Substitutions in a minibinder against an Acidobacteriota recombinase domain-containing protein

The starting design is a 71-residue minibinder that lays a four-stranded sheet across a mostly helical patch of its target, a recombinase domain-containing protein from an Acidobacteriota bacterium. Nothing here comes from binding experiments: every structure and every outcome is computed.

Target sequence: MAKMERVREEVSAPPAPDYWKRKTDAGWRLAAVEWIREASAETGSSETREQIPYGLKIADDCVHLEAHPIERESLLLMLELIVQDRTLSEVAAELNDRGFRNRRGGEWGPAAVFNLLPRMIEVGPHVFSQDEWAARRRRLFRAV

Starting binder sequence: DNEEKAFVLFEFKGDKAAVYVLPEKPLSKEMKKLIKELEKALKKYKDKEVIVFIRKKNGKISLEIFIFKEN

Predicted starting complex, target first:
Amino acid sequence: MAKMERVREEVSAPPAPDYWKRKTDAGWRLAAVEWIREASAETGSSETREQIPYGLKIADDCVHLEAHPIERESLLLMLELIVQDRTLSEVAAELNDRGFRNRRGGEWGPAAVFNLLPRMIEVGPHVFSQDEWAARRRRLFRAV
Amino acid sequence: DNEEKAFVLFEFKGDKAAVYVLPEKPLSKEMKKLIKELEKALKKYKDKEVIVFIRKKNGKISLEIFIFKEN
Repeated sequence: MAKMERVREEVSAPPAPDYWKRKTDAGWRLAAVEWIREASAETGSSETREQIPYGLKIADDCVHLEAHPIERESLLLMLELIVQDRTLSEVAAELNDRGFRNRRGGEWGPAAVFNLLPRMIEVGPHVFSQDEWAARRRRLFRAV
Repeated sequence: DNEEKAFVLFEFKGDKAAVYVLPEKPLSKEMKKLIKELEKALKKYKDKEVIVFIRKKNGKISLEIFIFKEN
């Protein structure tokens, strides 16, 4: 394997026009770019970081999302219990009894299960045939 | 704390819509009004099933919408 050398340069002004050409001529490749900006008082406090949706994880390429095996198993168990007419409280209790825990290591509650219903809808088509999924998604609901 | 959520299925067949909810708690009058408004806005999806997850918190409404063809 070739040895890779890395350098980090801090810039206080725009680089000279030939800066990039000099780097590539010396055999360097651009590995990363870091941008900084001053946060506005209103947006800087909002903390707009998105969490990875439950049931997914970052792939080994650090770019794509893929299925999280354990979280997907939890979603599918929740879905099947709801289809079997269990209440969300019963669903949470069953997950806890089987040793499943949320991302924070805590026990499931009915509100947390309810919050994951959209993730169950996303997973269903990828696991079940079209007919199986249609039947399951319809059983999740009752008339208003 | 002032958060209300609903998980709703709209089933549009011809000129009619059937509305179904995942039963957990009774819906507020405000949420029922919102669901009726959504029914009107979504009726353009004729002969489809539309599932909507609704979050209402502090006057802010967010929706996740899923559309499936009816078999």

The binder's Phe7, Leu9, Leu22, Ile51, Phe53, Phe66 and Phe68 cover a nonpolar surface formed chiefly by the target's Phe114, Leu117, Pro118, Ile121, Trp133 and Phe141. At the rim, binder Lys5 hydrogen-bonds to target Asn115, while binder Glu49 and Glu64 form salt bridges with target Arg137 and Arg119. The binder's second strand also makes backbone hydrogen bonds to the target's C-terminal tail.

Each candidate is made from, and compared with, the current lead, which is initially this design. Substituted residues always belong to the binder.

1. Leu9→Met + Val21→Ile + Leu22→Lys gives a better predicted binder. The binder settles into a shifted position, with Met9 still against target Phe141. Ile21 loses the backbone hydrogen bond to target Arg142 and only grazes Val144. Lys22 leaves target Phe114 and Leu117 to lie along Phe141 and hydrogen-bond to the backbone of Leu140. Lysine's long carbon chain and polar tip plausibly suit this edge, but no single substitution can take the credit. All three go into the current lead.

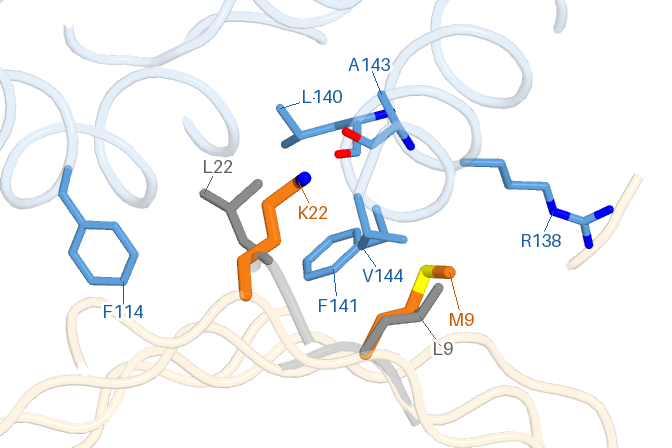
Leu22→Lys and Leu9→Met near target Phe114, Arg138, Leu140 and Phe141, with old side chains gray, new ones orange and target residues blue. In every panel, a dashed line is a polar contact in that particular model; the discussion ignores those that don't recur across predictions.

2. Glu49→Tyr + Phe53→Met + Ile67→Trp is strongly disfavored by the calculation. The binder docks differently. Position 49 trades salt bridges with target Arg137 and Arg138 for faint contact with Ile121 and Glu122. Met53 lets go of target Phe114 and Pro118, and Trp67 of Leu30. Losing both a charge pairing and an aromatic contact probably contributes.

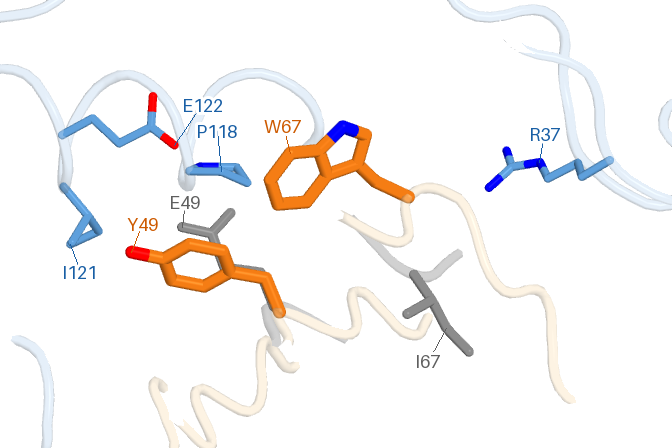
Glu49→Tyr and Ile67→Trp with target Arg37, Pro118, Ile121 and Glu122.

3. With Phe7→Leu, the modelled interaction gets stronger. Leucine meets the same target residues as the ring did: Leu117, Ile121 and Phe141. Elsewhere, binder Ile51 loses contact with target Ile121, and binder Asn71 loses its hydrogen bonds to Gln130 and Asp131. These contacts do not explain the gain, though a smaller nonpolar side chain may fit more comfortably. Leu7 joins the current lead.

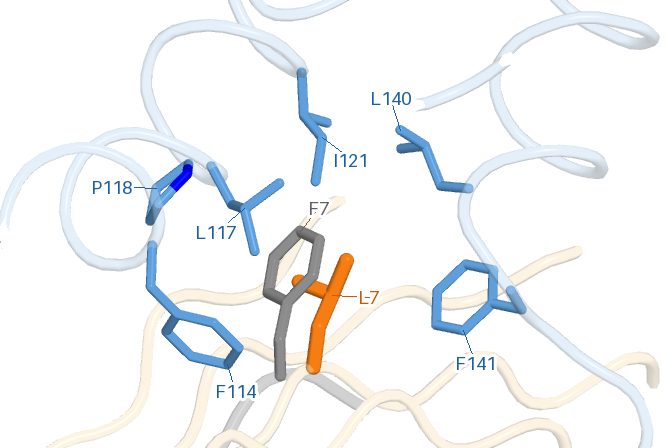
Phe7→Leu among target Phe114, Leu117, Ile121 and Phe141.

4. Glu11→Arg + Arg55→Gly + Glu70→Arg makes a much poorer predicted binder. The salt bridge from Glu11 to target Arg138 gives way to two neighboring positive charges, a likely source of repulsion. Gly55 drops a marginal contact with target Asn115, and position 70 has no lasting partner either way. As the binder moves, its Met9 parts from Arg138 and its Lys22 from Phe141.

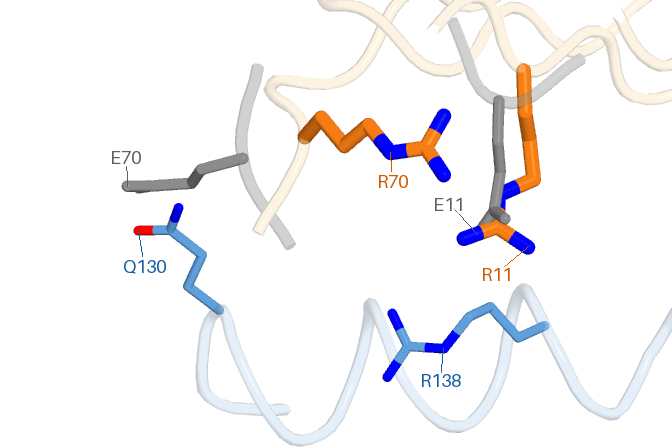
Glu11→Arg and Glu70→Arg with target Gln130 and Arg138.

5. For Pro23→Ala, the predicted effect is neutral. Both residues merely brush target Phe114, so little seems to be at stake. The current lead keeps its proline.

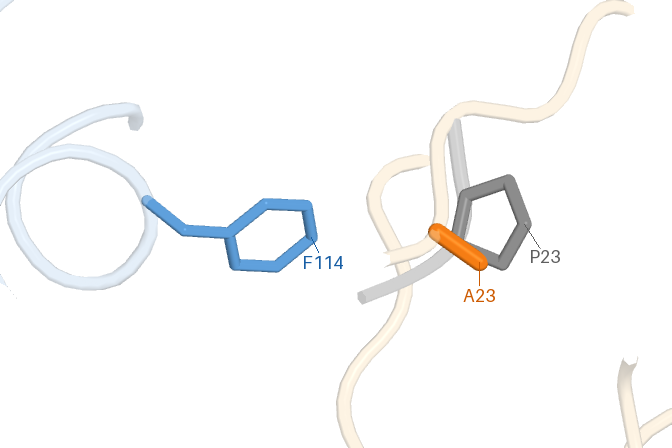
Pro23→Ala beside target Phe114.

6. Glu24→Asp + Glu49→Trp + Glu64→Asp is far less likely to bind, by the model. The binder cannot be placed reliably, so the new contacts are unknown. In the current lead, Glu24 rests on target Phe114, Glu49 pairs with Arg137 and Arg138, and Glu64 lies across Pro118 to reach Arg119. Tryptophan removes one of those charges, and aspartate may be too short to replace the others.

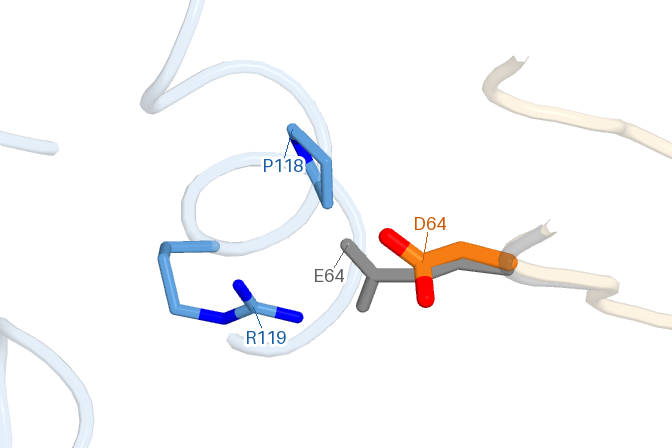
Glu64→Asp overlaid on the current lead's pose, with target Pro118 and Arg119.

7. The calculation heavily disfavors Glu24→Arg + Phe53→Arg + Arg55→Val. No dependable binding arrangement emerges. One suspect is Arg53, which puts a charge where a ring covered the target's nonpolar Phe114 and Pro118. However, the residues touching Phe114 from position 24 and skimming Asn115 from position 55 change too.

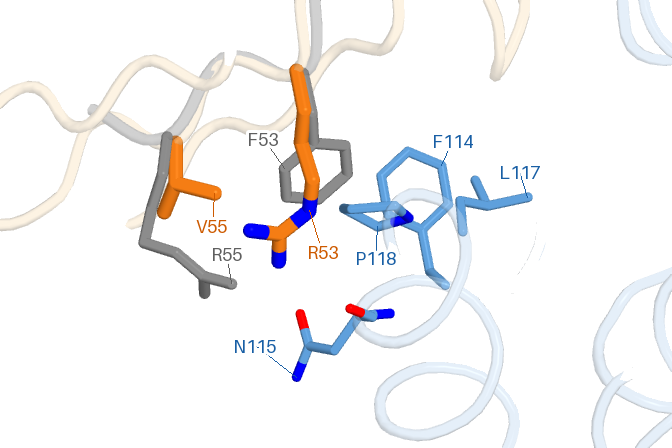
Phe53→Arg and Arg55→Val overlaid on the current lead's pose, with target Phe114, Asn115, Leu117 and Pro118.

8. Lys22→Leu + Pro23→Arg + Phe68→Val has a negative predicted effect. Leu22 contacts target Leu117, Phe141 and Val144 but cannot hydrogen-bond to Leu140 as lysine did, and Arg23 stays peripheral. Phe68 spanned target Ile121, Pro125, Trp133 and Arg137, whereas valine reaches only Arg137. Binder Ile51 regains Ile121 while Met9 loses Arg138. The reduced coverage at position 68 is a plausible cost.

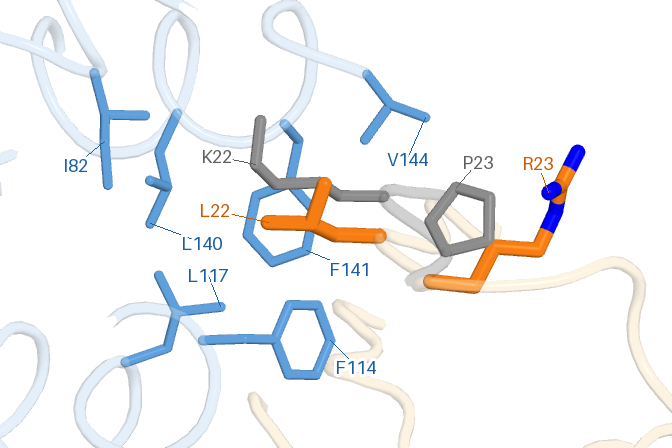
Lys22→Leu and Pro23→Arg with target Phe114, Leu117, Leu140, Phe141 and Val144.

9. Val19→Ile + Lys22→Trp + Arg55→Asn leaves the modelled interaction about the same. Neither Ile19 nor Asn55 holds on to the target. Trp22 gives up the hydrogen bond to Leu140 but spreads over target Ile82, Leu88, Phe114, Leu117, Phe141 and Val144. Broad nonpolar contact may offset the lost bond. The current lead is unchanged.

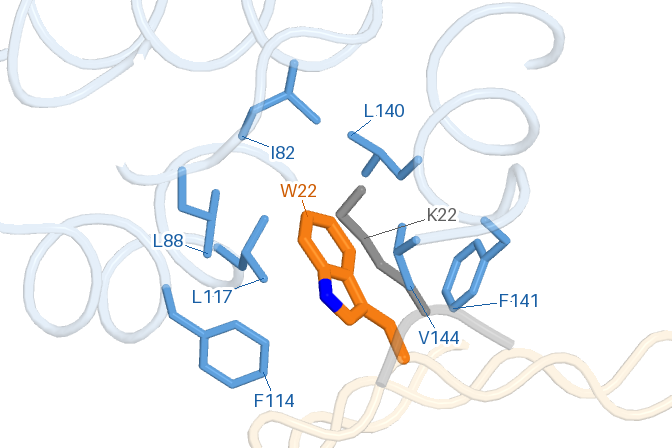
Lys22→Trp among target Ile82, Leu88, Phe114, Leu117, Phe141 and Val144.

10. Lys69→Pro is neither favored nor disfavored by the calculation. This loop position had no stable partner, and now its backbone hydrogen-bonds to target Arg137. The extra bond brings no evident benefit, and proline is not carried forward.

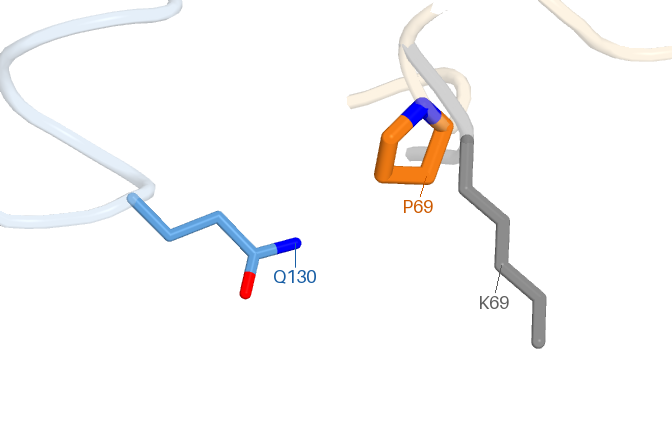
Lys69→Pro with target Gln130.

11. Val8→Ile yields an equally good predicted binder. Either side chain makes only glancing contact with target Phe141, so the added carbon presumably has little to do. Val8 stays.

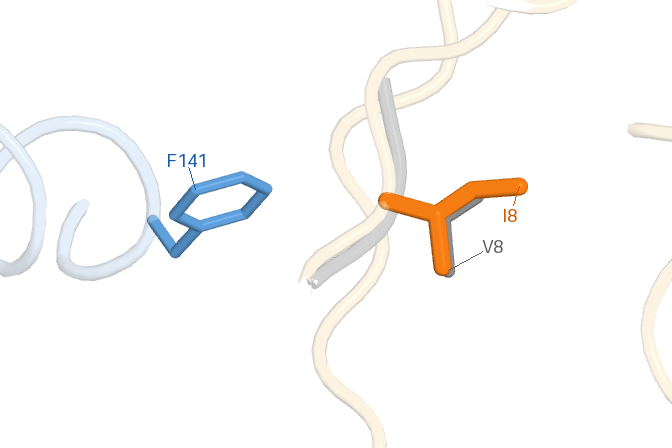
Val8→Ile near target Phe141.

12. The modelled interaction gets much weaker with Glu11→Asp + Glu24→Met + Glu64→Pro. Asp11 keeps the charge but loses the salt bridge to target Arg138, perhaps for lack of reach. Pro64 abandons target Pro118 and Arg119 and meets Trp35 in a displaced complex; proline also tends to disrupt strands. Met24 adds target Ala111 to its Phe114 contact, while binder Lys22 loses its bond to Leu140.

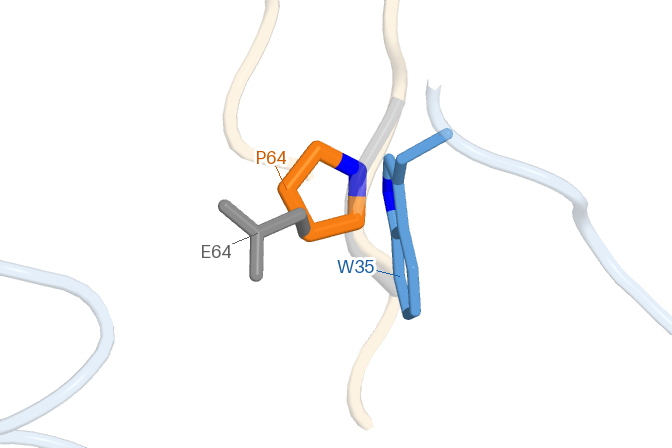
Glu64→Pro with target Trp35.

13. Ala6→Leu is a poorer predicted binder. Both residues scarcely touch target Phe114, so the contacts offer no explanation. Strand side chains alternate direction, so this one probably points into the binder, where extra bulk may fit badly.

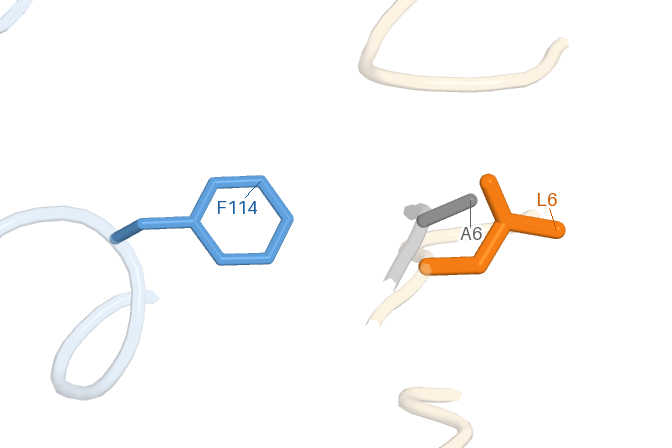
Ala6→Leu near target Phe114.

14. For Lys5→Met + Val19→Leu + Phe66→Leu, the predicted effect is strongly negative. The model finds no trustworthy placement. Lys5 had lain against target Phe114 and hydrogen-bonded to Asn115, a bond methionine is ill suited to keep. Phe66 had covered target Pro118, Ile121 and Glu122, while Val19 had no persistent contact. Changes at 5 and 66 are the likelier causes, but cannot be separated.

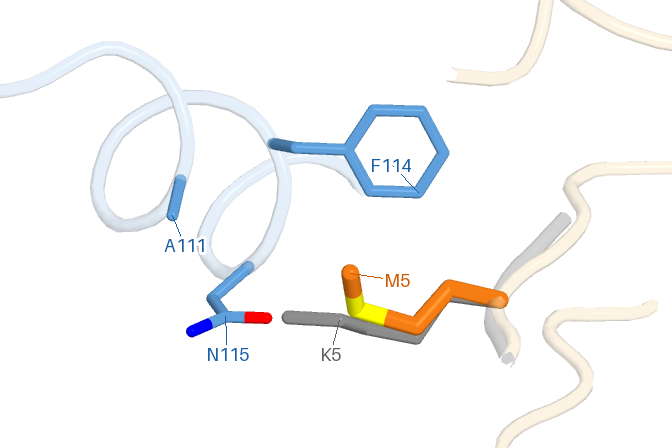
Lys5→Met overlaid on the current lead's pose, with target Ala111, Phe114 and Asn115.

15. Leu7→Phe + Glu24→Leu + Phe68→Met is less likely to bind, by the model. Phe7 adds target Phe114 to its contacts, and Leu24 still rests on that ring. Met68 retains only target Arg137, releasing Ile121, Pro125 and Trp133. The binder slides: its Tyr20 gains a hydrogen bond to Arg138, but Lys22 loses its bond to Leu140 and Glu64 nears the like-charged target Glu122. Undoing candidate 3 and removing the ring at 68 may both matter.

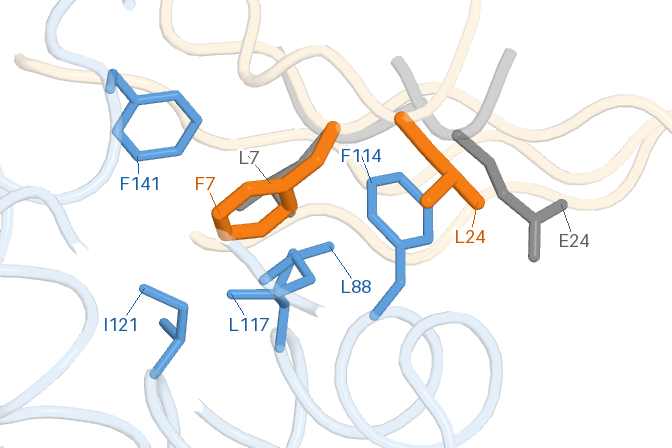
Leu7→Phe and Glu24→Leu with target Leu88, Phe114, Leu117, Ile121 and Phe141.

16. Lys22→Leu + Pro23→Lys + Phe68→Val is disfavored by the calculation. Leu22 replaces the hydrogen bond with nonpolar contacts to target Leu117, Leu140, Phe141 and Val144, and Lys23 only skims the surface. Val68 again reaches just Arg137. The binder is repositioned, and its Glu49 and Met9 both lose target Arg138. The resemblance to candidate 8 points toward their shared substitutions at 22 and 68.

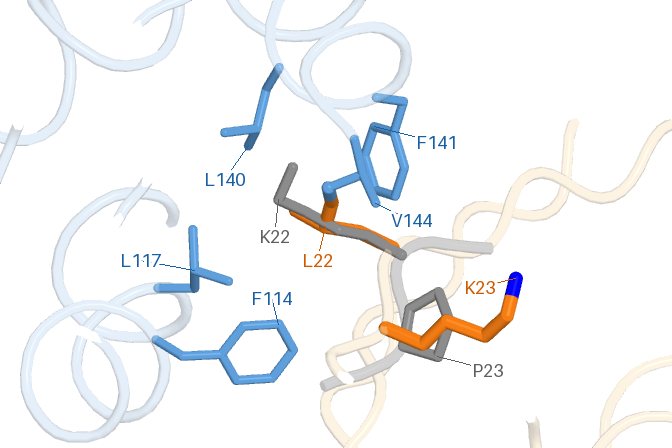
Lys22→Leu and Pro23→Lys with target Phe114, Leu117, Leu140, Phe141 and Val144.

17. Phe53→Val makes the modelled interaction far weaker. Valine keeps target Pro118 but no longer reaches Phe114, and a new contact between binder Ile51 and target Ile121 does not compensate. This lone substitution suggests that the ring bridging Phe114 and Pro118 is central, consistent with the candidates carrying methionine or arginine here.

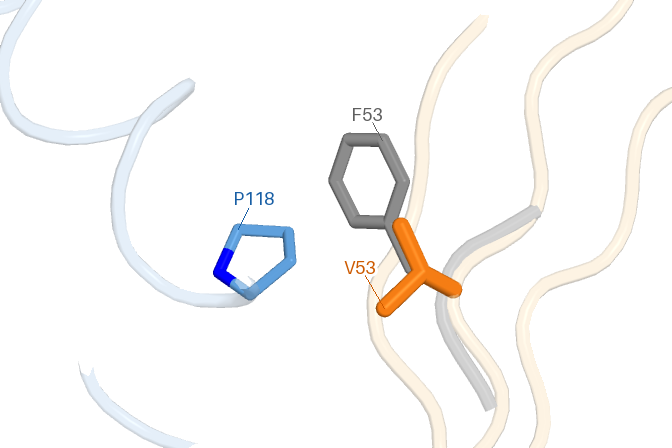
Phe53→Val beside target Pro118.

18. The predicted effect of Ala6→Tyr is negative. Tyrosine stays at the fringe of target Phe114, but its neighbors rearrange. Binder Lys22 and Pro23 gain contacts with Val144 and Phe114, while Leu7 loses Ile121, Tyr20 loses Phe141, and Lys22 loses its bond to Leu140. As with leucine, bulk here may disturb the binder's own packing.

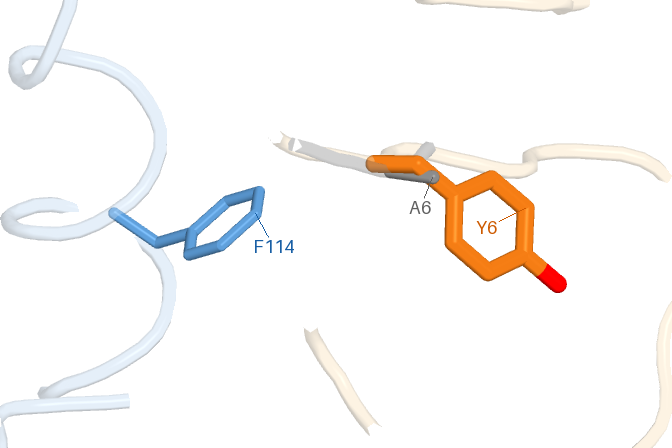
Ala6→Tyr near target Phe114.

The best design overall is candidate 3, carrying Phe7→Leu + Leu9→Met + Val21→Ile + Leu22→Lys. It is a better predicted binder than the starting design, and its interface is modelled with confidence.

Final binder sequence: DNEEKALVMFEFKGDKAAVYIKPEKPLSKEMKKLIKELEKALKKYKDKEVIVFIRKKNGKISLEIFIFKEN

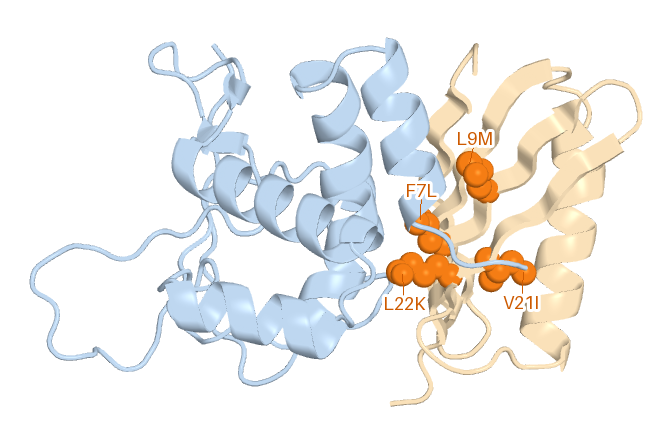
The final complex, with the target pale blue, the binder pale orange and side chains that differ from the start as orange spheres.

Against this target, the predictions favor a nonpolar sheet face with well-sized side chains. The clearest cases are phenylalanine at binder position 53, over target Phe114 and Pro118, and leucine rather than phenylalanine at 7, against Leu117, Ile121 and Phe141. Phe66 and Phe68 appear to extend that cover toward Ile121 and Trp133, although they were only replaced in combinations. Binder Met9, Tyr20 and Ile51 gather around target Phe141, and position 22 accommodates a lysine bonding to Leu140 or, apparently, a broadly contacting tryptophan.

At the rim, also on evidence from combined substitutions, the predictions favor glutamates at binder positions 11, 49 and 64 facing target Arg138, Arg137 and Arg119, with binder Lys5 reaching Asn115. They argue against shortening, removing or reversing those acidic groups, replacing the central rings, or enlarging Ala6. The isolated changes at 8, 23 and 69 make no appreciable predicted difference.